Mutating a minibinder against a MaoC-like protein

The target is a MaoC-like domain-containing protein from a Chloroflexota bacterium, and the chain shown may be just one domain of it.

Target sequence: MEKVIFEEVATGQPLPLLSFHLSRDDVISFHHTVGNRRHDFVSPVMVLAIAMSKMTEVMPLPFSTLHVGQQLAWYSPVLIDDHLNGQFILRNRRHSENSIFHYFDLEISKSGKLIADGKITLQTEA

Starting binder, 93 residues: MFDLSGLSDPARRQLREVIEQALRLLKEEGEDPEEARELVRELAIVIFLFALRMRRRRDRERWRRIGIKRAVRAEQAPDGPTFIVEVRFTPPR

Folding the sequences together gives this model.
């Protein structure tokens, strides 16, 4: 698995393609954790959570990084045992006082079709 | 990353307060369908746990001063995405 150095990511640079399988056990565990009682499809928030977790495995983040903004949109339901791909793209970095704000887009696809996207804002210390 | 076991009592109380604040902000925006409330609550949990994961154990207890300053918007459009949810957190000082 290739690793990405967070500080070296350039504006417009896509991160490596992420692949994940939404196993029944993982869905049940996530739904239990967040109190989701649905059994017929996967919470879209779980997809975001897994994508973020895998992103941090590929691109370790600085200590004390804050998740300060989140937009999530989805277009199709997600089912147990779905196989998805995700890709983060750094869109911008902005310096403000003692902080740096990092704006990522996230695109989620199933079998090549876009089914969800997101905007993630992270804050680090300058 | 998404494990609530091991949270201290202060952290559990802070998580509850963060969720309650997020749901109040959603209601103030005039959009409070049950599905939007569920998504906002789940987002608040995920963002809170991410903040805890990114800090040392002792630092995680200091996160109880994190609040939500911005209204969360949930939206369902016939021709577009099913929901658009936006949550922001105030960073610790």
């Amino acid at each position: 698995m290739e690793k990405v150095i967070f500080e070296e990511v350039a504006t417009g640079q896509p991160l490596p393609l992420l692949s994940f399988h939404l196993s029944r056990d993982d869905v049940i565990s996530f739904h239990h954790t967040v109190g989701n009682r649905r059994h017929d499809f996967v919470s879209p928030v779980m997809v975001l959570a897994i994508a973020m977790s895998k992103m941090t495995e590929v691109m370790p983040l600085p200590f004390s990084t804050l998740h300060v903004g989140q937009q999530l949109a989805w277009y199709s339901p997600v089912l147990i045992d779905d196989h998805l791909n995700g890709q983060f793209i750094l869109r911008n970095r902005r310096h403000s006082e003692n902080s740096i704000f990092h704006y990522f887009d996230l695109e989620i696809s199933k079998s090549g079709k876009l089914i969800a996207d997101g905007k993630i804002t992270l804050q680090t210390e300058a | 990353m998404f494990d609530l076991s091991g949270l201290s009592d202060p952290a559990r109380r802070q998580l509850r307060e963060v969720i309650e604040q997020a749901l109040r902000l959603l209601k103030e925006e005039g959009e409070d369908p049950e599905e939007a409330r569920e998504l906002v609550r789940e987002l608040a949990i995920v963002i809170f746990l991410f903040a805890l994961r990114m800090r040392r154990r002792r630092d995680r207890e200091r996160w109880r001063r994190i609040g939500i300053k911005r209204a969360v918007r949930a939206e369902q459009a016939p021709d577009g995405p099913t929901f658009i949810v936006e949550v922001r957190f105030t960073p610790p000082r």

The site spans target helices bearing Phe30, Val34, Val45 and Ala49, a loop from Leu61 to Thr65, and a strand from Leu66 to Trp74. All structures here are computed, so every contact and binding effect is a prediction rather than a measurement. Each variant mutates the running best, initially the starting binder.

1. Do arginine 41 to tyrosine and glutamate 42 to tyrosine push predicted affinity up or down? Prediction: Far down. In the binder's second helix, Arg41 hydrogen-bonds to the backbone of target Val34 and Gly35, while Glu42 hydrogen-bonds to target Asn36 and Ser43. The variant cannot be placed reliably on the target. Bulky rings may disrupt this polar network, though neither can be blamed alone.

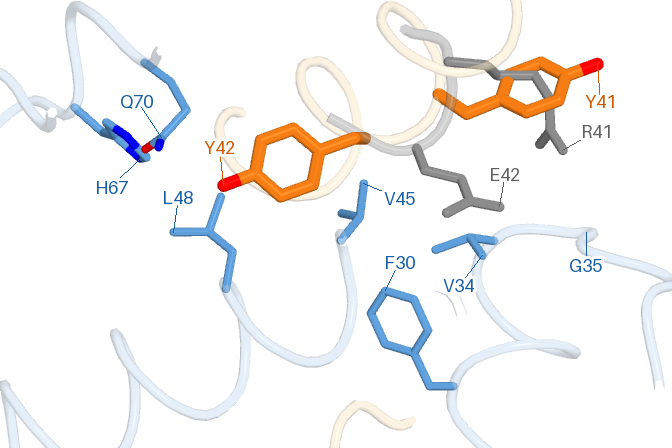
Both tyrosine mutations overlaid on the earlier pose near target Val34, Gly35 and Val45, with old side chains gray, new ones orange and target residues blue. In every panel, a dashed line is a polar contact in that particular model; only those that persist from model to model count as bonds in the text.

2. Hypothetically, would arginine 41 to tyrosine with phenylalanine 89 to histidine make the modeled binding worse or better? Prediction: Much worse. Binder loop residue Phe89 only grazes target His67 and Val68, and again no dependable pose emerges. The shared Tyr41 is a suspect, but it is never tested alone.

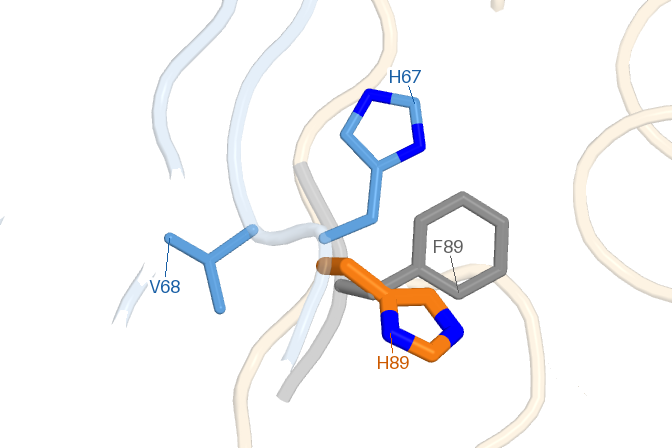
Phenylalanine 89 to histidine beside target His67 and Val68.

3. How should isoleucine 47 to methionine with isoleucine 84 to threonine rank against the running best in predicted binding? Prediction: Above it. In the second helix, Ile47 touches target His67, whereas Met47 lies along target His67, Val68, Gly69 and Gln70. Binder strand position 84 keeps touching target Gln71, and binder Arg53 loses its hydrogen bond to target Thr56. Methionine's flexible reach may explain the gain, though threonine could contribute. Both mutations are carried forward.

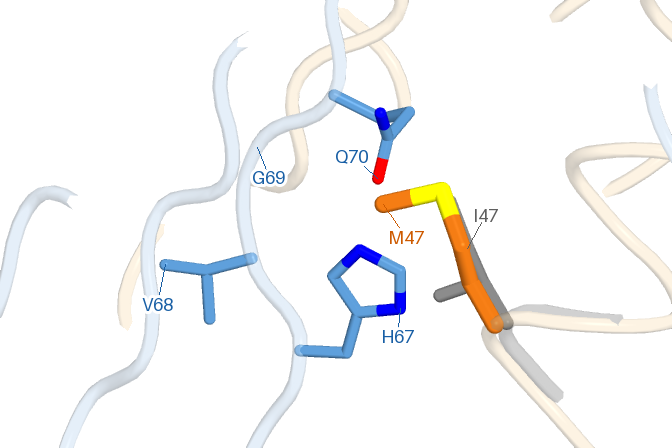
Isoleucine 47 to methionine beside target His67 through Gln70.

4. Do glutamate 38 to glutamine and proline 81 to arginine sacrifice predicted binding strength? Prediction: No, strength improves. Glu38, in the second helix, has no lasting contact, but glutamine's amide donates hydrogen bonds to the backbone of target Val34 and Gly35, while binder Arg41 lets go of Val34. Binder loop position 81 trades target Ala73 and Tyr75 for Trp74. Either mutation could be responsible, and both are kept.

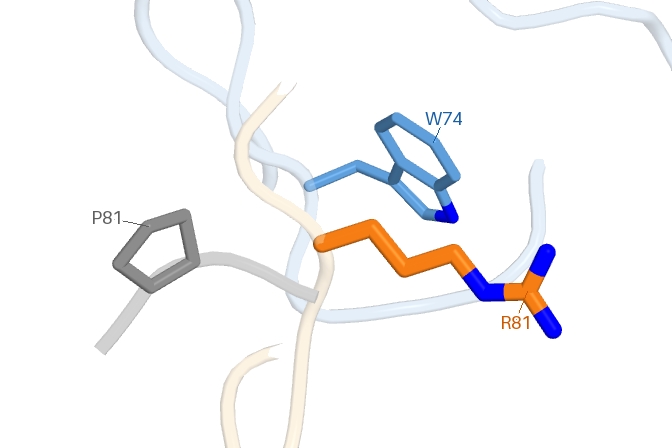
Proline 81 to arginine near target Trp74, with the old binder overlaid on the new pose.

5. In your opinion, does glycine 80 to leucine move computed affinity up or down? Prediction: Down. Binder loop residue Gly80 has no stable contact, and leucine adds one with target Tyr75. That does not explain the decline; perhaps the loop needs glycine's backbone freedom.

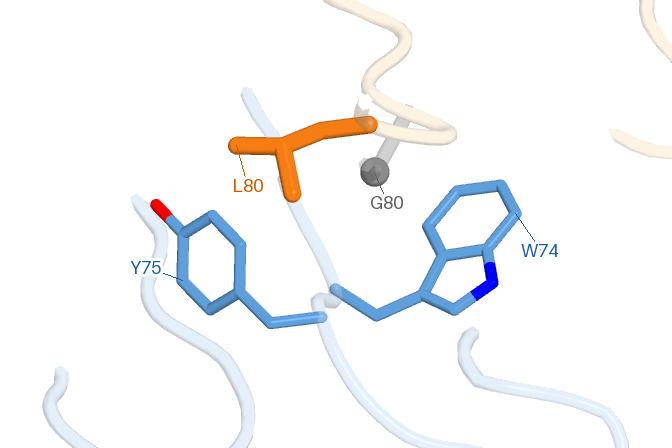
Glycine 80 to leucine near target Trp74 and Tyr75.

6. Would arginine 81 to lysine be expected to make binding worse or better? Prediction: Neither, roughly. Lysine only brushes target Trp74, where arginine rests against it. Elsewhere, binder Arg58 gains a salt bridge to target Glu125 and binder Pro92 meets target Gln123, possibly compensating. Arg81 stays.

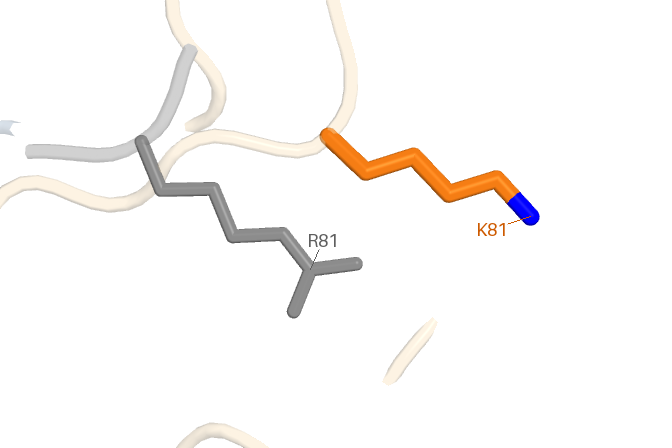
Arginine 81 to lysine, with the old binder overlaid on the new pose and no target residue near enough to draw.

7. Where should leucine 43 to aspartate rank against the running best in modeled binding? Prediction: Far below it. Leu43, in the second helix, sits against target Val45 and Gln70. Aspartate hydrogen-bonds to Gln70 but loses Val45. That bond probably cannot repay the cost of burying a charge and removing hydrophobic contact.

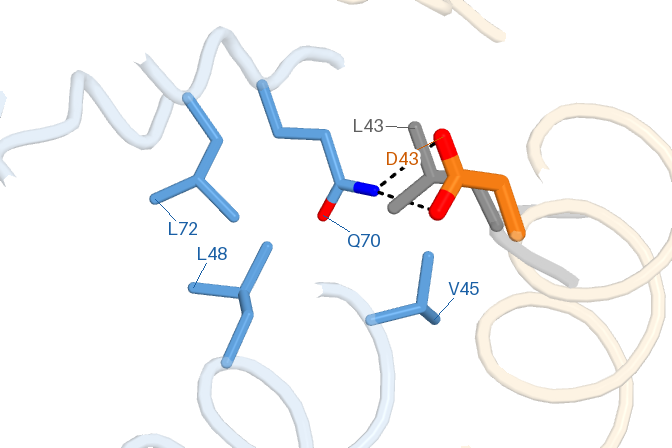
Leucine 43 to aspartate among target Val45, Leu48, Gln70 and Leu72.

8. Do glutamate 42 to arginine and isoleucine 66 to methionine cost the binder predicted strength? Prediction: Yes, heavily, and no trustworthy pose remains. Ile66, in the third helix, has no regular target contact, whereas Glu42 touches target Val34 and Val45 and bonds to target Asn36 and Ser43. A longer, oppositely charged residue probably cannot fill that role. This fits the Tyr42 result, although both involve a second mutation.

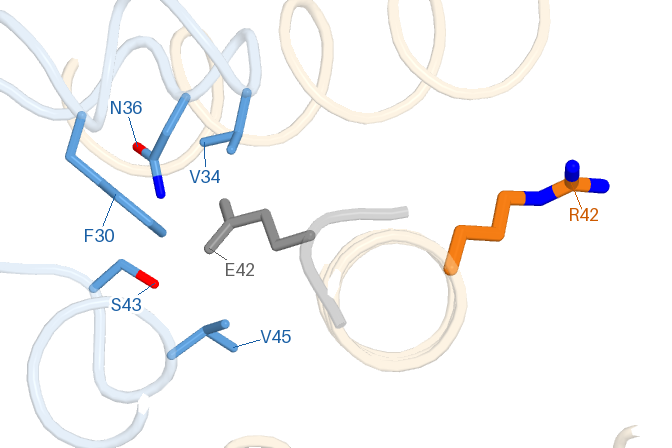
Glutamate 42 to arginine overlaid on the earlier pose near target Val34, Asn36, Ser43 and Val45.

9. Which way do aspartate 79 to phenylalanine and threonine 84 to serine push predicted affinity? Prediction: Down. Binder loop position 79 goes from no sustained contact to lying across target Trp74 through Pro77, and Ser84 still touches target Gln71. The contacts leave the decline unexplained, though serine generally suits a strand less well than threonine.

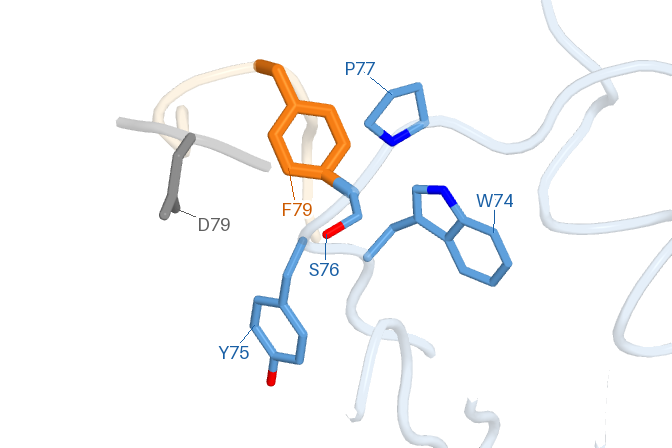
Aspartate 79 to phenylalanine beside target Trp74 through Pro77, with the old binder overlaid on the new pose.

10. Would methionine 54 to isoleucine with aspartate 59 to tyrosine make computed binding worse or better? Prediction: About the same. Ending the second helix, Ile54 keeps target Leu61 and trades target Thr65 and a backbone bond with Ser64 for Thr56 and Phe63. In the third helix, Tyr59 loses aspartate's hydrogen bond to target Ser64 but removes a negative charge near target Glu125. Gains and losses may cancel, and neither mutation is kept.

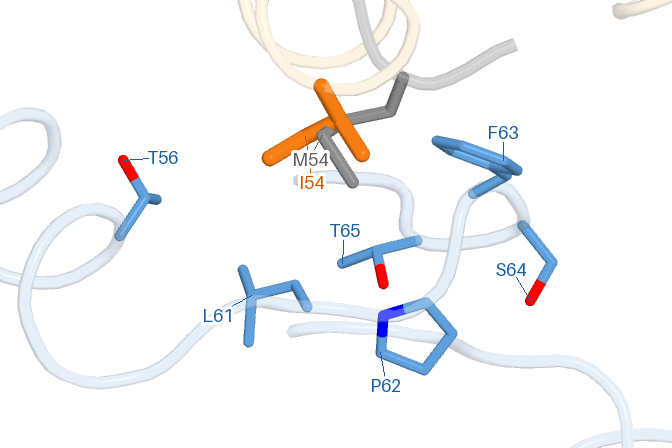
Methionine 54 to isoleucine near target Thr56 and Leu61 through Thr65.

11. How should alanine 51 to serine rank against the running best in predicted binding? Prediction: Above it. Ala51, in the second helix, scarcely reaches target Leu66. Serine settles against it and hydrogen-bonds to the backbone of target His67. Other contacts shift too, but similar shifts accompany the previous variant without benefit, so the small hydroxyl is the likely cause. Ser51 is carried forward.

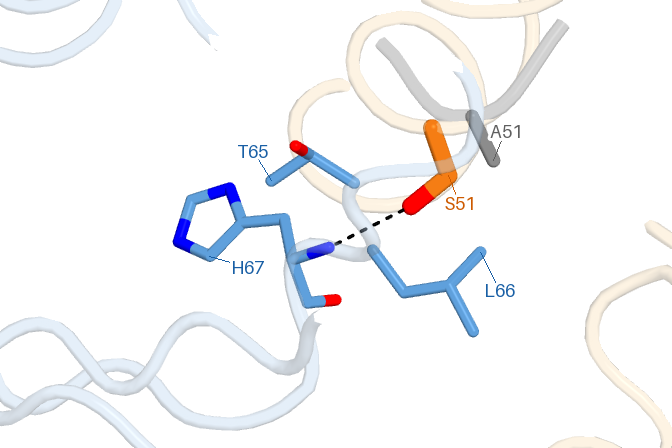
Alanine 51 to serine beside target Thr65, Leu66 and His67.

12. Do glutamate 35 to threonine and leucine 43 to valine sacrifice modeled binding strength? Prediction: Yes. Both lie in the second helix. Thr35 loses a faint contact with target Trp74, while Val43 keeps target Val45 and touches Gln70. Binder Val46, however, loses target Val45. Shorter, beta-branched residues may fit this helix less well, but their effects cannot be separated.

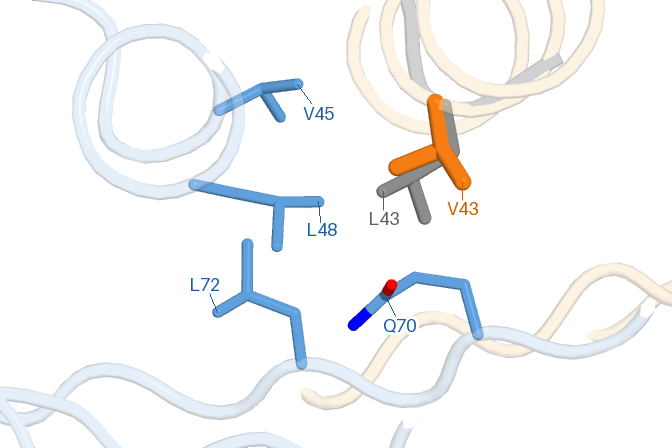
Leucine 43 to valine among target Val45, Leu48, Gln70 and Leu72.

13. Would you expect leucine 39 to tyrosine with methionine 47 to phenylalanine to push affinity up or down? Prediction: Sharply down. Both second-helix positions keep their target partners, Pro44 and Trp74 for position 39 and His67 through Gln70 for position 47. Yet binder Ser51 loses target Leu66 and its bond to His67, suggesting that one or both rings wedge the helix out of place.

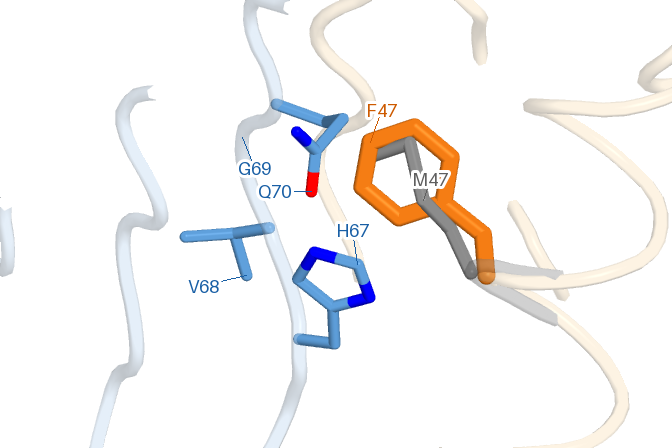
Methionine 47 to phenylalanine beside target His67 through Gln70.

14. Hypothetically, would methionine 47 to asparagine with serine 51 to alanine make predicted binding worse or better? Prediction: Much worse. Asn47 hydrogen-bonds to target His67 and Gln70 but no longer covers target Val68 and Gly69. Ala51 gives up the bond to target His67's backbone. Undoing the favorable serine probably accounts for some loss, and the shorter, polar asparagine may add to it.

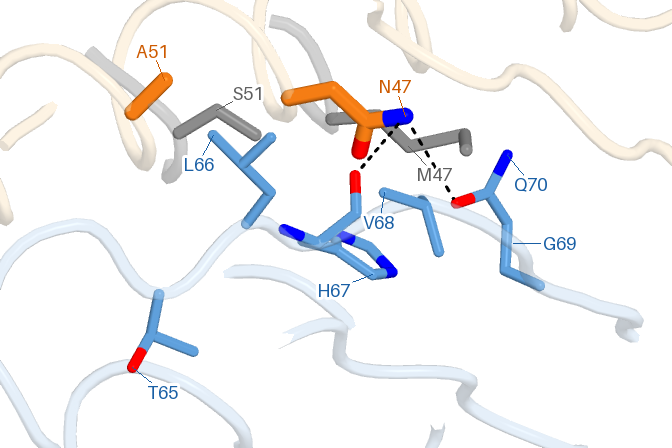
Methionine 47 to asparagine and serine 51 to alanine along target Thr65 through Gln70.

15. Where should phenylalanine 83 to leucine with valine 87 to leucine rank in computed binding? Prediction: About level with the running best, which is retained. These binder strand positions keep their backbone hydrogen bonds to target Leu72 and Val68, respectively. Leu83 still touches target Trp74, though Leu87 loses the side-chain contact with Val68. Pairing through the backbone plausibly explains the tolerance.

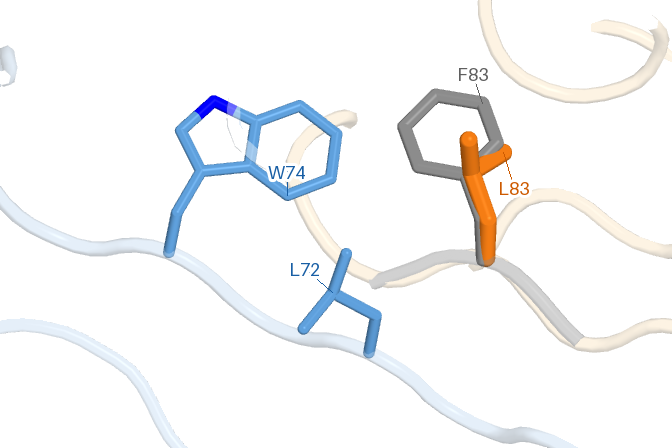
Phenylalanine 83 to leucine near target Leu72 and Trp74.

16. Do arginine 41 to asparagine and glutamate 86 to glycine give up predicted strength? Prediction: Yes. Asn41 preserves the hydrogen bond to target Val34's backbone, and binder strand position 86 remains only loosely in touch with target Val68 and Gly69. The contacts offer no explanation, but glycine may make the strand too flexible.

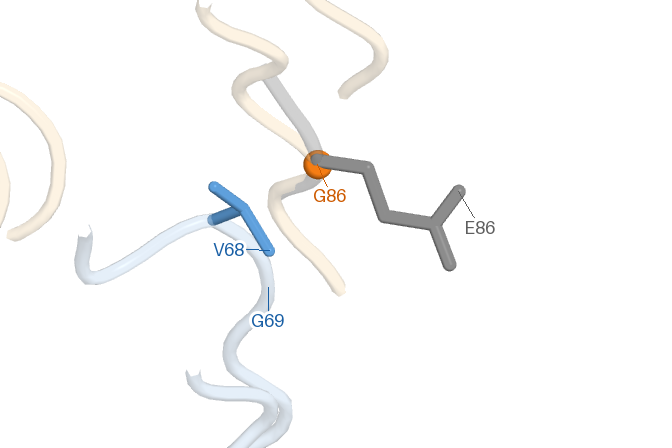
Glutamate 86 to glycine near target Val68 and Gly69.

17. Do serine 51 to leucine and valine 87 to leucine drive modeled affinity up or down? Prediction: Far down. Leu51 touches target Leu66 but cannot hydrogen-bond to His67. The strand pairing also slips: binder Leu87 bonds to target Gln70 instead of Val68, and binder Phe83 loses its bond to target Leu72. Since Leu87 is tolerated in variant 15, the bulky Leu51 is the likelier cause.

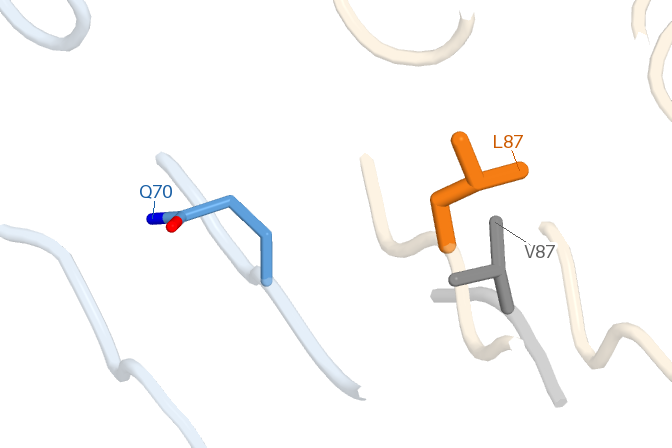
Valine 87 to leucine near target Gln70, with the old binder overlaid on the new pose.

18. Would arginine 58 to alanine make predicted binding worse or better? Prediction: Worse. Neither residue holds a consistent target contact from this third-helix position, so contacts do not account for the result. Arginine might offer longer-range attraction to target Glu125, which it reaches in variant 6.

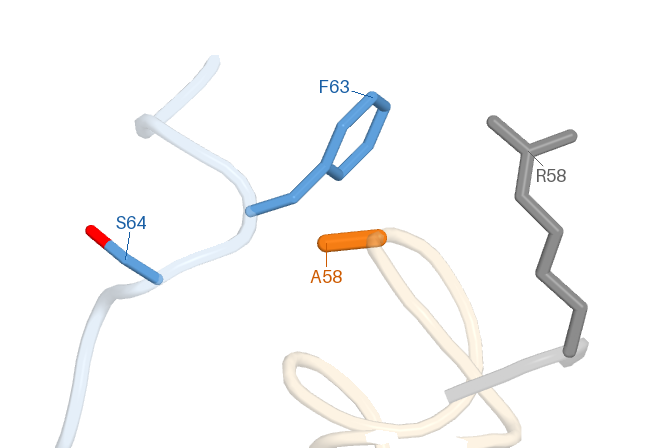
Arginine 58 to alanine near target Phe63 and Ser64, with the old binder overlaid on the new pose.

19. How should isoleucine 45 to asparagine with phenylalanine 89 to lysine rank against the running best in predicted binding? Prediction: Far below it. Asn45, in the second helix, still touches target Val34. Lys89 keeps target Leu66 but loses Val68, and binder Phe2 loses target Phe30. Both mutations put polar groups against hydrophobic surfaces, so either could be costly.

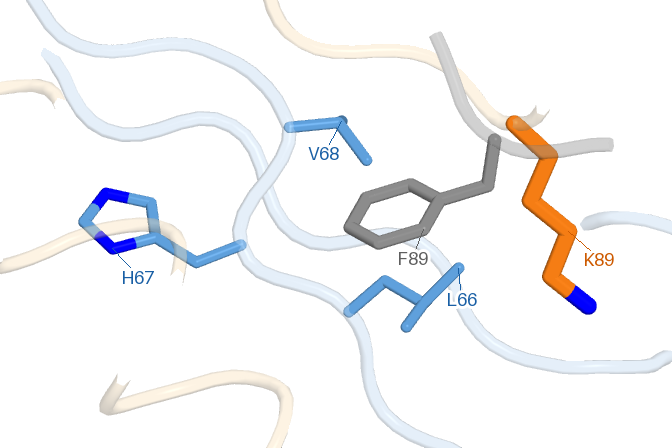
Phenylalanine 89 to lysine near target Leu66, His67 and Val68.

The best design overall is variant 11, which adds Gln38, Met47, Ser51, Arg81 and Thr84 to the starting binder. It is predicted to bind far better than the start, and its interface is modeled with confidence.

Final sequence: MFDLSGLSDPARRQLREVIEQALRLLKEEGEDPEEARQLVRELAIVMFLFSLRMRRRRDRERWRRIGIKRAVRAEQAPDGRTFTVEVRFTPPR

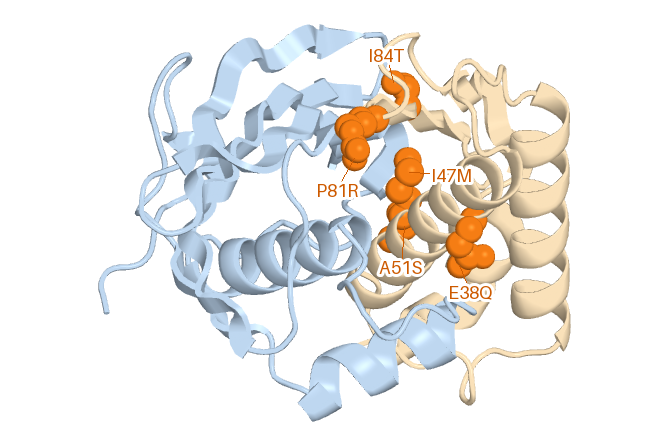
The whole final complex, with the target pale blue, the binder pale orange and side chains that differ from the start as orange spheres.

The predictions favor a binder that lays a helix across this site and pairs a strand with the target's. Along the helix, they favor hydrophobic side chains: Leu39 against target Pro44 and Trp74, Leu43 against Val45, Ile45 against Val34, Val46 against Phe30 and Ala49, flexible Met47 along His67 through Gly69, and Phe50 against Met52 and Leu61. Polar groups are favored where they meet specific partners: binder Glu42 with target Asn36 and Ser43, Gln38 and Arg41 with the target's Val34 backbone, and a small Ser51 with its His67 backbone. Binder positions 83, 85 and 87 pair with target Leu72, Gln70 and Val68, with leucines tolerated together at 83 and 87, while binder Phe89 covers target Leu66 and Val68.

The clearest things to avoid in the binder are aspartate at 43, leucine at 80 and alanine at 58. Paired mutations also caution against replacing Glu42, placing rings at 39, 41 or 47, enlarging Ser51, putting glycine in the strand, and making 45, 47 or 89 polar. Added contacts alone do not ensure better predicted binding.